# Changing a nanobody against a ricin B lectin domain

The target is a ricin B lectin domain-containing protein from Pseudonocardiaceae.

Target sequence: MFRSTARGAVMTALAAAALAAPAMTATATTDPGQHQIVPVHSGKCLDVLGANPGDDTNIVQSTCDGRVSQRFSAKSAGNDTWLILSEATLKCFQATPAGQEGGDVVQRTCDGSPVQRWRVEGEAAHGYQVVSGLTGLCLEVAYASPEDGAEVRQYPCHGQANQRFSFDGVPA

Starting nanobody, numbered sequentially along the chain: DVQLQASGGGSVQAGGSLRLSCVASQNLASDAPMGWYRQVPGSQRERVALITNGLTFYAGSVEGRFTISRDNAKNSIYLQMNNLKPEDSAVYYCRAVDGRDYWGQGTQVTVSS

Predicted structure:
């Protein structure tokens, strides 16, 4: 798996491949467990706003405190894409409106559609980019805000720290 | 308030099969997520299988051996467990999320080597 279990797939030997395009890190179709998703710029946690169970509840960043609304898991959706699912509500990340630059990322009932499919690219050492399977836009904390409540959106990929995420494994 | 009742646990030899059932006391939304979790005493509860809107999710340790299914007419989900191993021994709990988070009281599965 590309996260806590599969990072050991570690292609250490292949690191010499220098300027290769970002390696596809998602490999096996198994559930990689639960994670906090941590933007590199802030060190905070992605969170379902207010732990609200409804569709279209925003994903935001919050100070990490271990609560279940800050726990997420991934399911392979084929073609090196993943559904990202809240453990609090069992709903999936998607951008809304679909296809729109700057669109908020929210949770919605999982349906496996392209707007709910994400590629996870890059390396753990630098934080991963999370790239929409529909639009090619990147998950980001808007404006690199350091604040609790900052919105998460899709935006053109630039690779700065507010578009880089660690997936920190937590016990189930 | 919805009550979930899990049943179907028991003792079985390694390589055997069991089928768990979980019945909700009231109708749940047909697309409400429902799933099975397991817990060994002293450990954290682990998600084993989830079904939502026809999609299924499995823990890697059970994929290919366990199958979750849903019968909305009976407000039930099931877990067919094949090729059981001693490490599958646990209390199995069902869960549903439909506006609130509902948990059953569990059913014991014991697999002898």

All structures and binding effects here are predictions from computer-modelled interfaces, not measurements.

## Asp31Ser/Thr56Lys/Phe57Leu

Problem: Is Asp31Ser/Thr56Lys/Phe57Leu worth synthesizing if we want tighter binding?

Solution: No, it is predicted to bind worse, so the starting design remains the incumbent. In CDR2, Leu57 still rests against target Lys75 and Leu83, as Phe57 does, but Lys56 loses threonine's faint contact with Lys75. In CDR1, residue 31 grazes target Thr109 either way. Leucine may cover the surface less well than a ring, though any of these changes could be responsible.

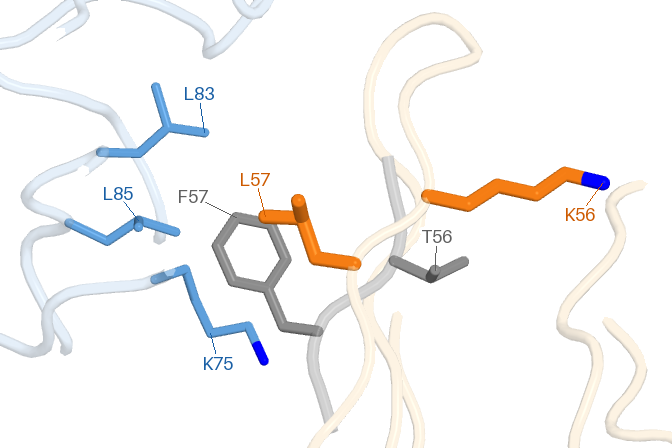
Phe57Leu and Thr56Lys beside target Lys75, Leu83 and Leu85, with old side chains gray, new ones orange and target residues blue. In every panel, a dashed line is a polar contact in that particular model; the description keeps to bonds found in a majority of the models.

## Arg95Tyr

Problem: Should we expect Arg95Tyr to weaken binding?

Solution: Yes, predicted binding is far weaker. The incumbent's Arg95, in CDR3, hydrogen-bonds to the backbone of target Glu87 and Ala88 and lies against Leu90. With tyrosine, the nanobody has no reliable placement. A rigid ring probably cannot reproduce arginine's flexible reach and its hydrogen bonds to this loop.

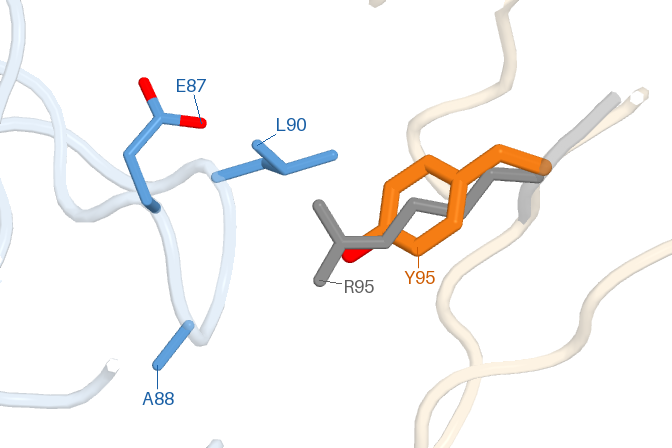
Arg95Tyr, overlaid on the incumbent's pose, with target Glu87, Ala88 and Leu90.

## Phe57Tyr

Problem: Could you say whether Phe57Tyr is a favourable change?

Solution: It is predicted to be highly unfavourable. The binder's Phe57 lies on target Lys75 and Leu83, both in strands, whereas the mutant's position is uncertain. Tyrosine adds only a hydroxyl, which suggests that this site lacks either the room or a hydrogen-bonding partner for it.

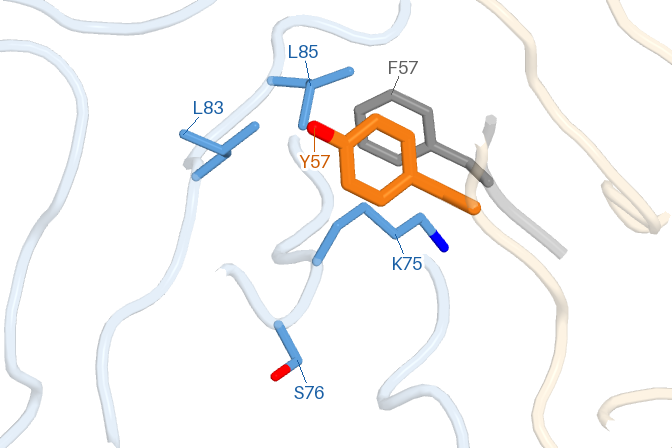
Phe57Tyr with target Lys75, Ser76, Leu83 and Leu85.

## Asp31Asn/Phe57Gly/Tyr58Ile

Problem: Which label fits Asp31Asn/Phe57Gly/Tyr58Ile: beneficial, detrimental or neutral?

Solution: Detrimental, by a wide predicted margin, and no trustworthy complex emerges. In the incumbent, Asp31 only skims target Thr109, and Tyr58 skims the target's own Asp31. Glycine removes the entire side chain that meets target Lys75 and Leu83 and may loosen CDR2. That makes it the leading suspect, although its effect is not isolated.

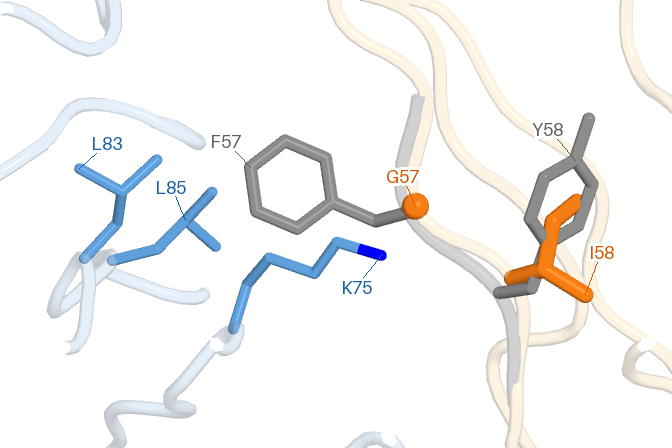
Phe57Gly and Tyr58Ile, overlaid on the incumbent's pose, with target Lys75, Leu83 and Leu85.

## Phe57Glu

Problem: Does Phe57Glu help, hurt or make no difference?

Solution: It is predicted to hurt badly, leaving no dependable binding arrangement. We might imagine glutamate pairing with target Lys75. However, lysine also has a long hydrocarbon stem, and the binder's Phe57 touches nonpolar Leu83 as well. A carboxylate is probably a poor substitute for a ring on such a surface.

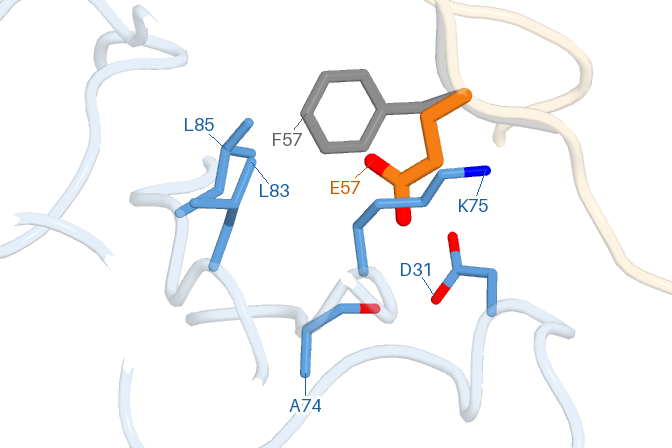
Phe57Glu, overlaid on the incumbent's pose, with target Asp31, Ala74, Lys75, Leu83 and Leu85.

## Leu55Asp

Problem: If tighter binding is the goal, is Leu55Asp worth making?

Solution: No, computed binding is much worse. Leu55, in CDR2, sits against target Cys110 and Asp111, and the mutant cannot be positioned with confidence. Aspartate gives up nonpolar surface and would bring a negative charge near Asp111, so both poorer packing and repulsion are plausible.

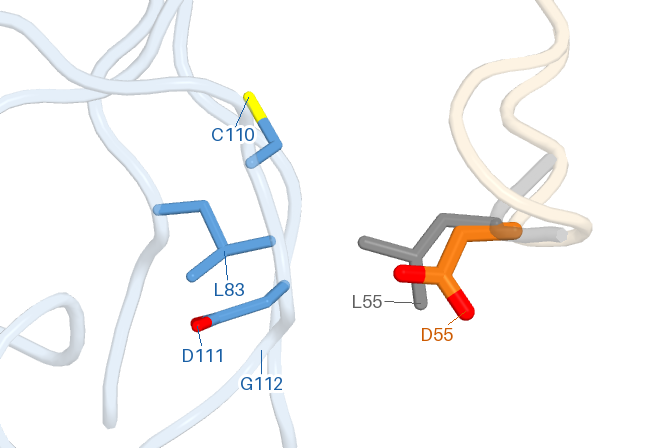
Leu55Asp, overlaid on the incumbent's pose, with target Leu83, Cys110, Asp111 and Gly112.

## Phe57Ala

Problem: Is Phe57Ala predicted to make a weaker binder?

Solution: Yes, a far weaker one in the prediction, with no convincing placement. Alanine is nonpolar, but its methyl group presumably cannot span target Lys75 and Leu83 as the ring does. Taken with tyrosine and glutamate, this suggests that binder position 57 needs size and shape as well as hydrophobicity.

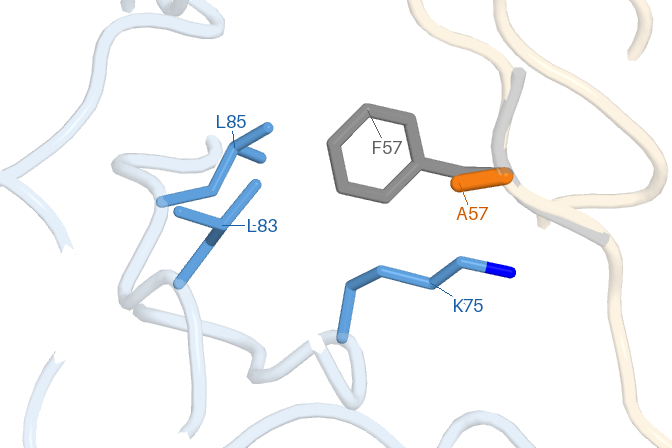
Phe57Ala, overlaid on the incumbent's pose, with target Lys75, Leu83 and Leu85.

## Gly99Ala

Problem: Would you call Gly99Ala favourable for binding?

Solution: Yes, it is predicted to be favourable, and this mutant becomes the incumbent. Residue 99, in CDR3, only brushes target Pro53 before and after, so the contacts do not explain the gain. Alanine restricts the backbone more than glycine does and might steady the loop.

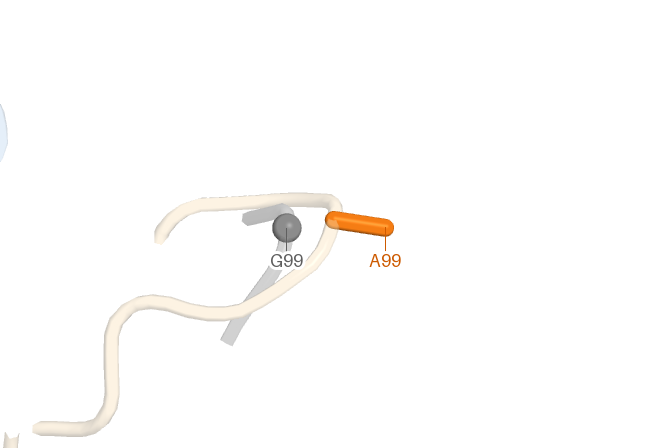
Gly99Ala, with no target residue near enough to be drawn.

## Tyr58Asn/Arg95Ser

Problem: Is Tyr58Asn/Arg95Ser beneficial, detrimental or neutral?

Solution: Strongly detrimental in the prediction, and the complex becomes uncertain. The incumbent's Tyr58 hardly reaches target Lys75, whereas Arg95 bonds to the backbone of target Glu87 and Ala88 and leans on Leu90. Serine is probably too short to do the same. That reading agrees with Arg95Tyr, though Asn58 is not tested separately.

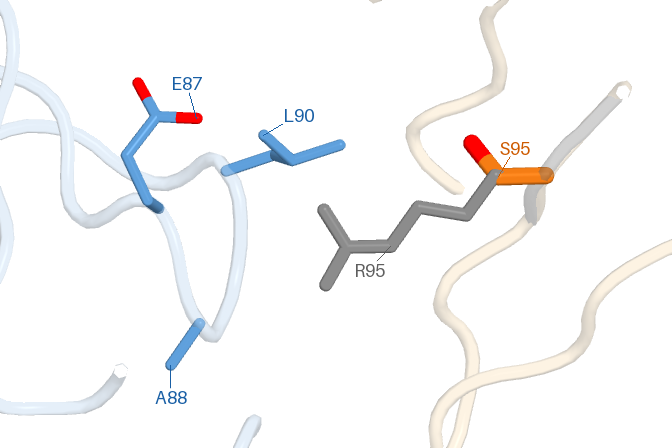
Arg95Ser, overlaid on the incumbent's pose, with target Glu87, Ala88 and Leu90.

## Leu50Ile/Thr52Val/Val97Leu

Problem: How would you rate Leu50Ile/Thr52Val/Val97Leu: helpful, harmful or neutral?

Solution: It helps predicted binding, and all three changes join Ala99 in the incumbent. Their partners stay the same: in CDR2, Ile50 meets target Leu90 and Val52 grazes Thr109 and Cys110, while Leu97 in CDR3 covers Thr89 and Leu90.

The differences appear elsewhere. Binder Leu55 now reaches target Leu83, and Thr56 gains a backbone hydrogen bond to Lys75. Meanwhile, binder Gln44 and Asn53 lose their packing against Ala172 and Thr109 respectively, and Arg95 loses its bond to Glu87. The reshaped nonpolar side chains may seat the nanobody a little differently, but no single change can claim the credit.

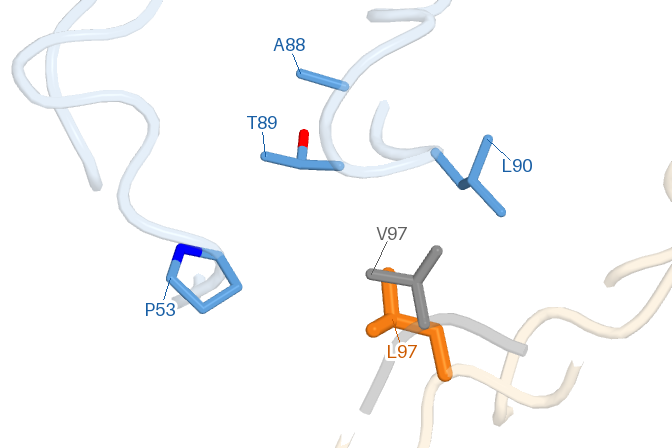
Val97Leu with target Pro53, Ala88, Thr89 and Leu90.

## Thr56Met/Phe57Leu/Ala59Val

Problem: Would you synthesize Thr56Met/Phe57Leu/Ala59Val in search of tighter binding?

Solution: No, it is expected to bind far worse, and its position on the target is unresolved. The incumbent's Phe57 now spans target Lys75, Leu83 and Leu85, the Thr56 backbone bonds to Lys75, and Ala59 lightly touches target Asp31. Losing the ring again looks costly, although its altered neighbours may also disturb CDR2.

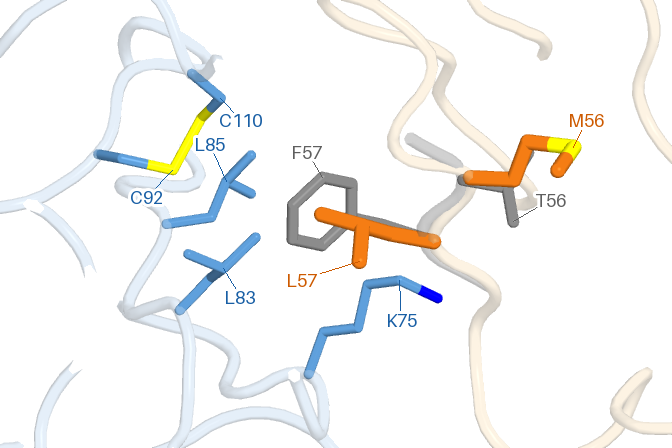
Phe57Leu and Thr56Met, overlaid on the incumbent's pose, with target Lys75, Leu83, Leu85, Cys92 and Cys110.

## Pro33Ala

Problem: Does Pro33Ala weaken the modelled binding?

Solution: No, it gives a stronger predicted binder, which becomes the incumbent. Proline and alanine both rest on target Leu90 from this CDR1 position, so the contacts offer no clear explanation. Removing proline's ring may let the backbone settle more comfortably.

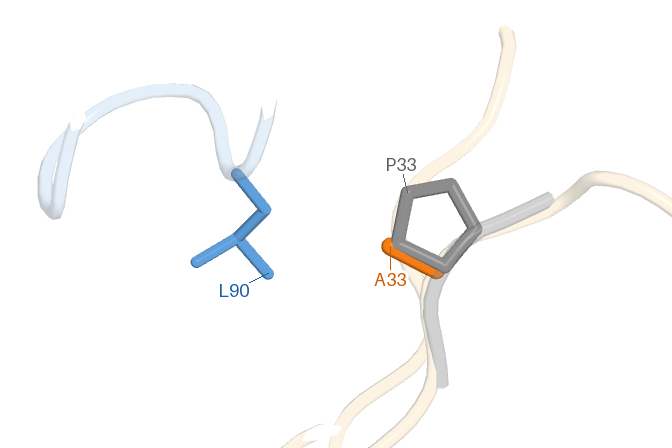
Pro33Ala with target Leu90.

## Asp31Leu/Tyr58Gly

Problem: Can you tell whether Asp31Leu/Tyr58Gly favours binding?

Solution: The prediction is unfavourable, so the incumbent stays. Binder Asp31 by now packs against target Thr109, which Leu31 only grazes. Gly58 gains a faint contact with target Asp31, where tyrosine has no steady partner, and binder Ile50 reaches target Leu85. Looser contact at Thr109 or a more flexible CDR2 may outweigh those additions.

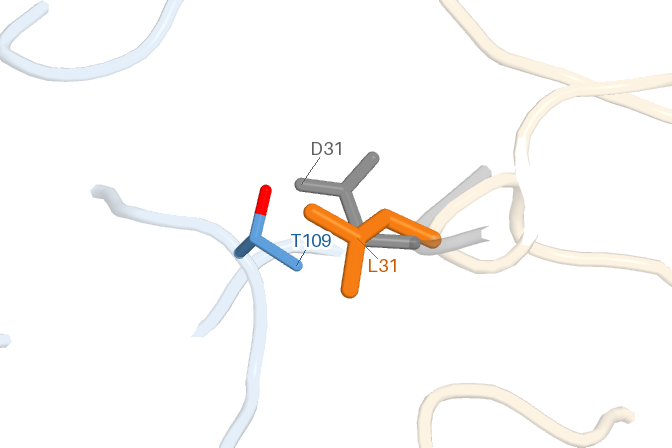
The binder's Asp31Leu with target Thr109.

## Leu55Ile/Tyr58Asn

Problem: Which would you choose for Leu55Ile/Tyr58Asn: beneficial, detrimental or neutral?

Solution: Beneficial in the prediction, and both changes enter the incumbent. Like leucine, Ile55 contacts target Leu83 and Asp111, but it trades Cys110 for Lys75. Binder Phe57 picks up Cys110, Ile50 adds Leu85, and framework Arg47 gains packing against Glu87. Residue 58 has no steady target contact before or after. Isoleucine's different branching may improve the fit, though an indirect contribution from Asn58 remains possible.

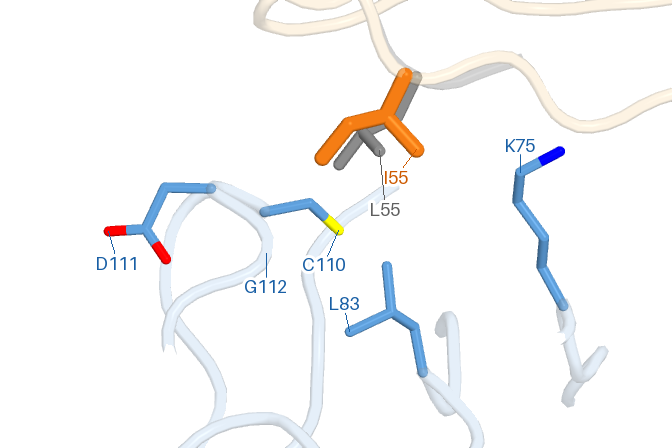
Leu55Ile with target Lys75, Leu83, Cys110, Asp111 and Gly112.

## Asp31Leu/Phe57Tyr

Problem: Does Asp31Leu/Phe57Tyr help, hurt or leave things as they are?

Solution: It hurts predicted binding severely, and no reliable complex results. The incumbent's Asp31 rests on target Thr109, while Phe57 sits among Lys75, Leu83, Leu85 and Cys110. Phe57Tyr alone is very damaging in the starting design, so the hydroxyl is again a likely cause, perhaps compounded by Leu31.

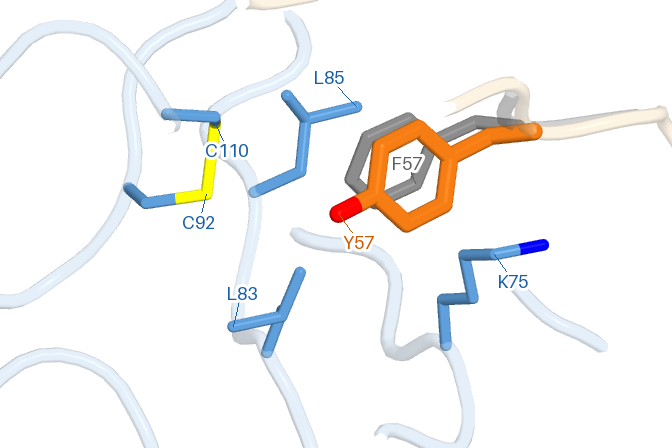
Phe57Tyr, overlaid on the incumbent's pose, with target Lys75, Leu83, Leu85, Cys92 and Cys110.

## Asp31Glu/Ile55Thr/Leu97Asp

Problem: Is Asp31Glu/Ile55Thr/Leu97Asp worth making for tighter binding?

Solution: No, it is predicted to bind far worse and cannot be placed with any certainty. Glutamate lengthens the side chain facing target Thr109, threonine adds polarity beside Lys75, Leu83 and Asp111, and aspartate replaces the leucine covering Thr89 and Leu90. Making nonpolar contacts polar probably does the damage, but the individual effects cannot be separated.

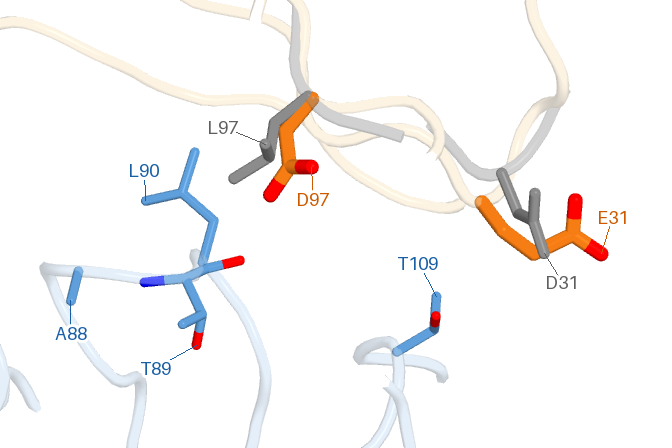
The binder's Leu97Asp and Asp31Glu, overlaid on the incumbent's pose, with target Ala88, Thr89, Leu90 and Thr109.

## What this target wants from a binder

The best design carries Pro33Ala/Leu50Ile/Thr52Val/Leu55Ile/Tyr58Asn/Val97Leu/Gly99Ala. It is predicted to bind far better than the start, and its interface is modelled with confidence.

Final sequence: DVQLQASGGGSVQAGGSLRLSCVASQNLASDAAMGWYRQVPGSQRERVAIIVNGITFNAGSVEGRFTISRDNAKNSIYLQMNNLKPEDSAVYYCRALDARDYWGQGTQVTVSS

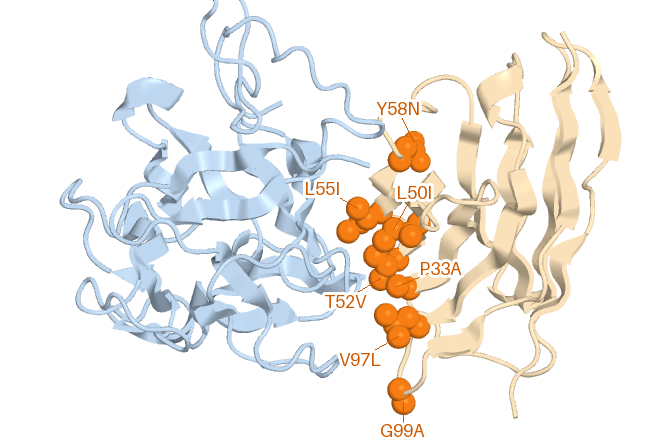
The whole final complex, with the target pale blue, the binder pale orange and the side chains that differ from the start as orange spheres.

The predictions favour a closely fitted nonpolar surface built around binder Phe57, which meets target Lys75, Leu83, Leu85 and Cys110. Every mutant that replaces this phenylalanine fares worse. Around it, the favoured combination is aliphatic: Ile55 on target Lys75, Leu83 and Asp111, Val52 on Cys110, and Ile50, Leu97 and the small Ala33 gathered around Leu90. Alanine is also preferred to glycine at binder position 99, despite little contact.

Polar contacts border this core. Binder Arg47 forms a salt bridge with target Glu87 and a hydrogen bond to Ser73. Hydrogen bonds involving the backbone link binder Asn53, Thr56 and Gly60 to target Cys110, Lys75 and Asp31 respectively. The predictions also support keeping the binder's Arg95, since both mutants lacking it fare far worse, although it is not among the final interface's main contacts. The case for the binder's Asp31 is less firm, because it is never changed alone.

What the predictions argue against is shrinking Phe57, giving it a hydroxyl, or placing acidic side chains at binder positions 55, 57 and probably 97. They favour modest changes of shape that keep the core nonpolar.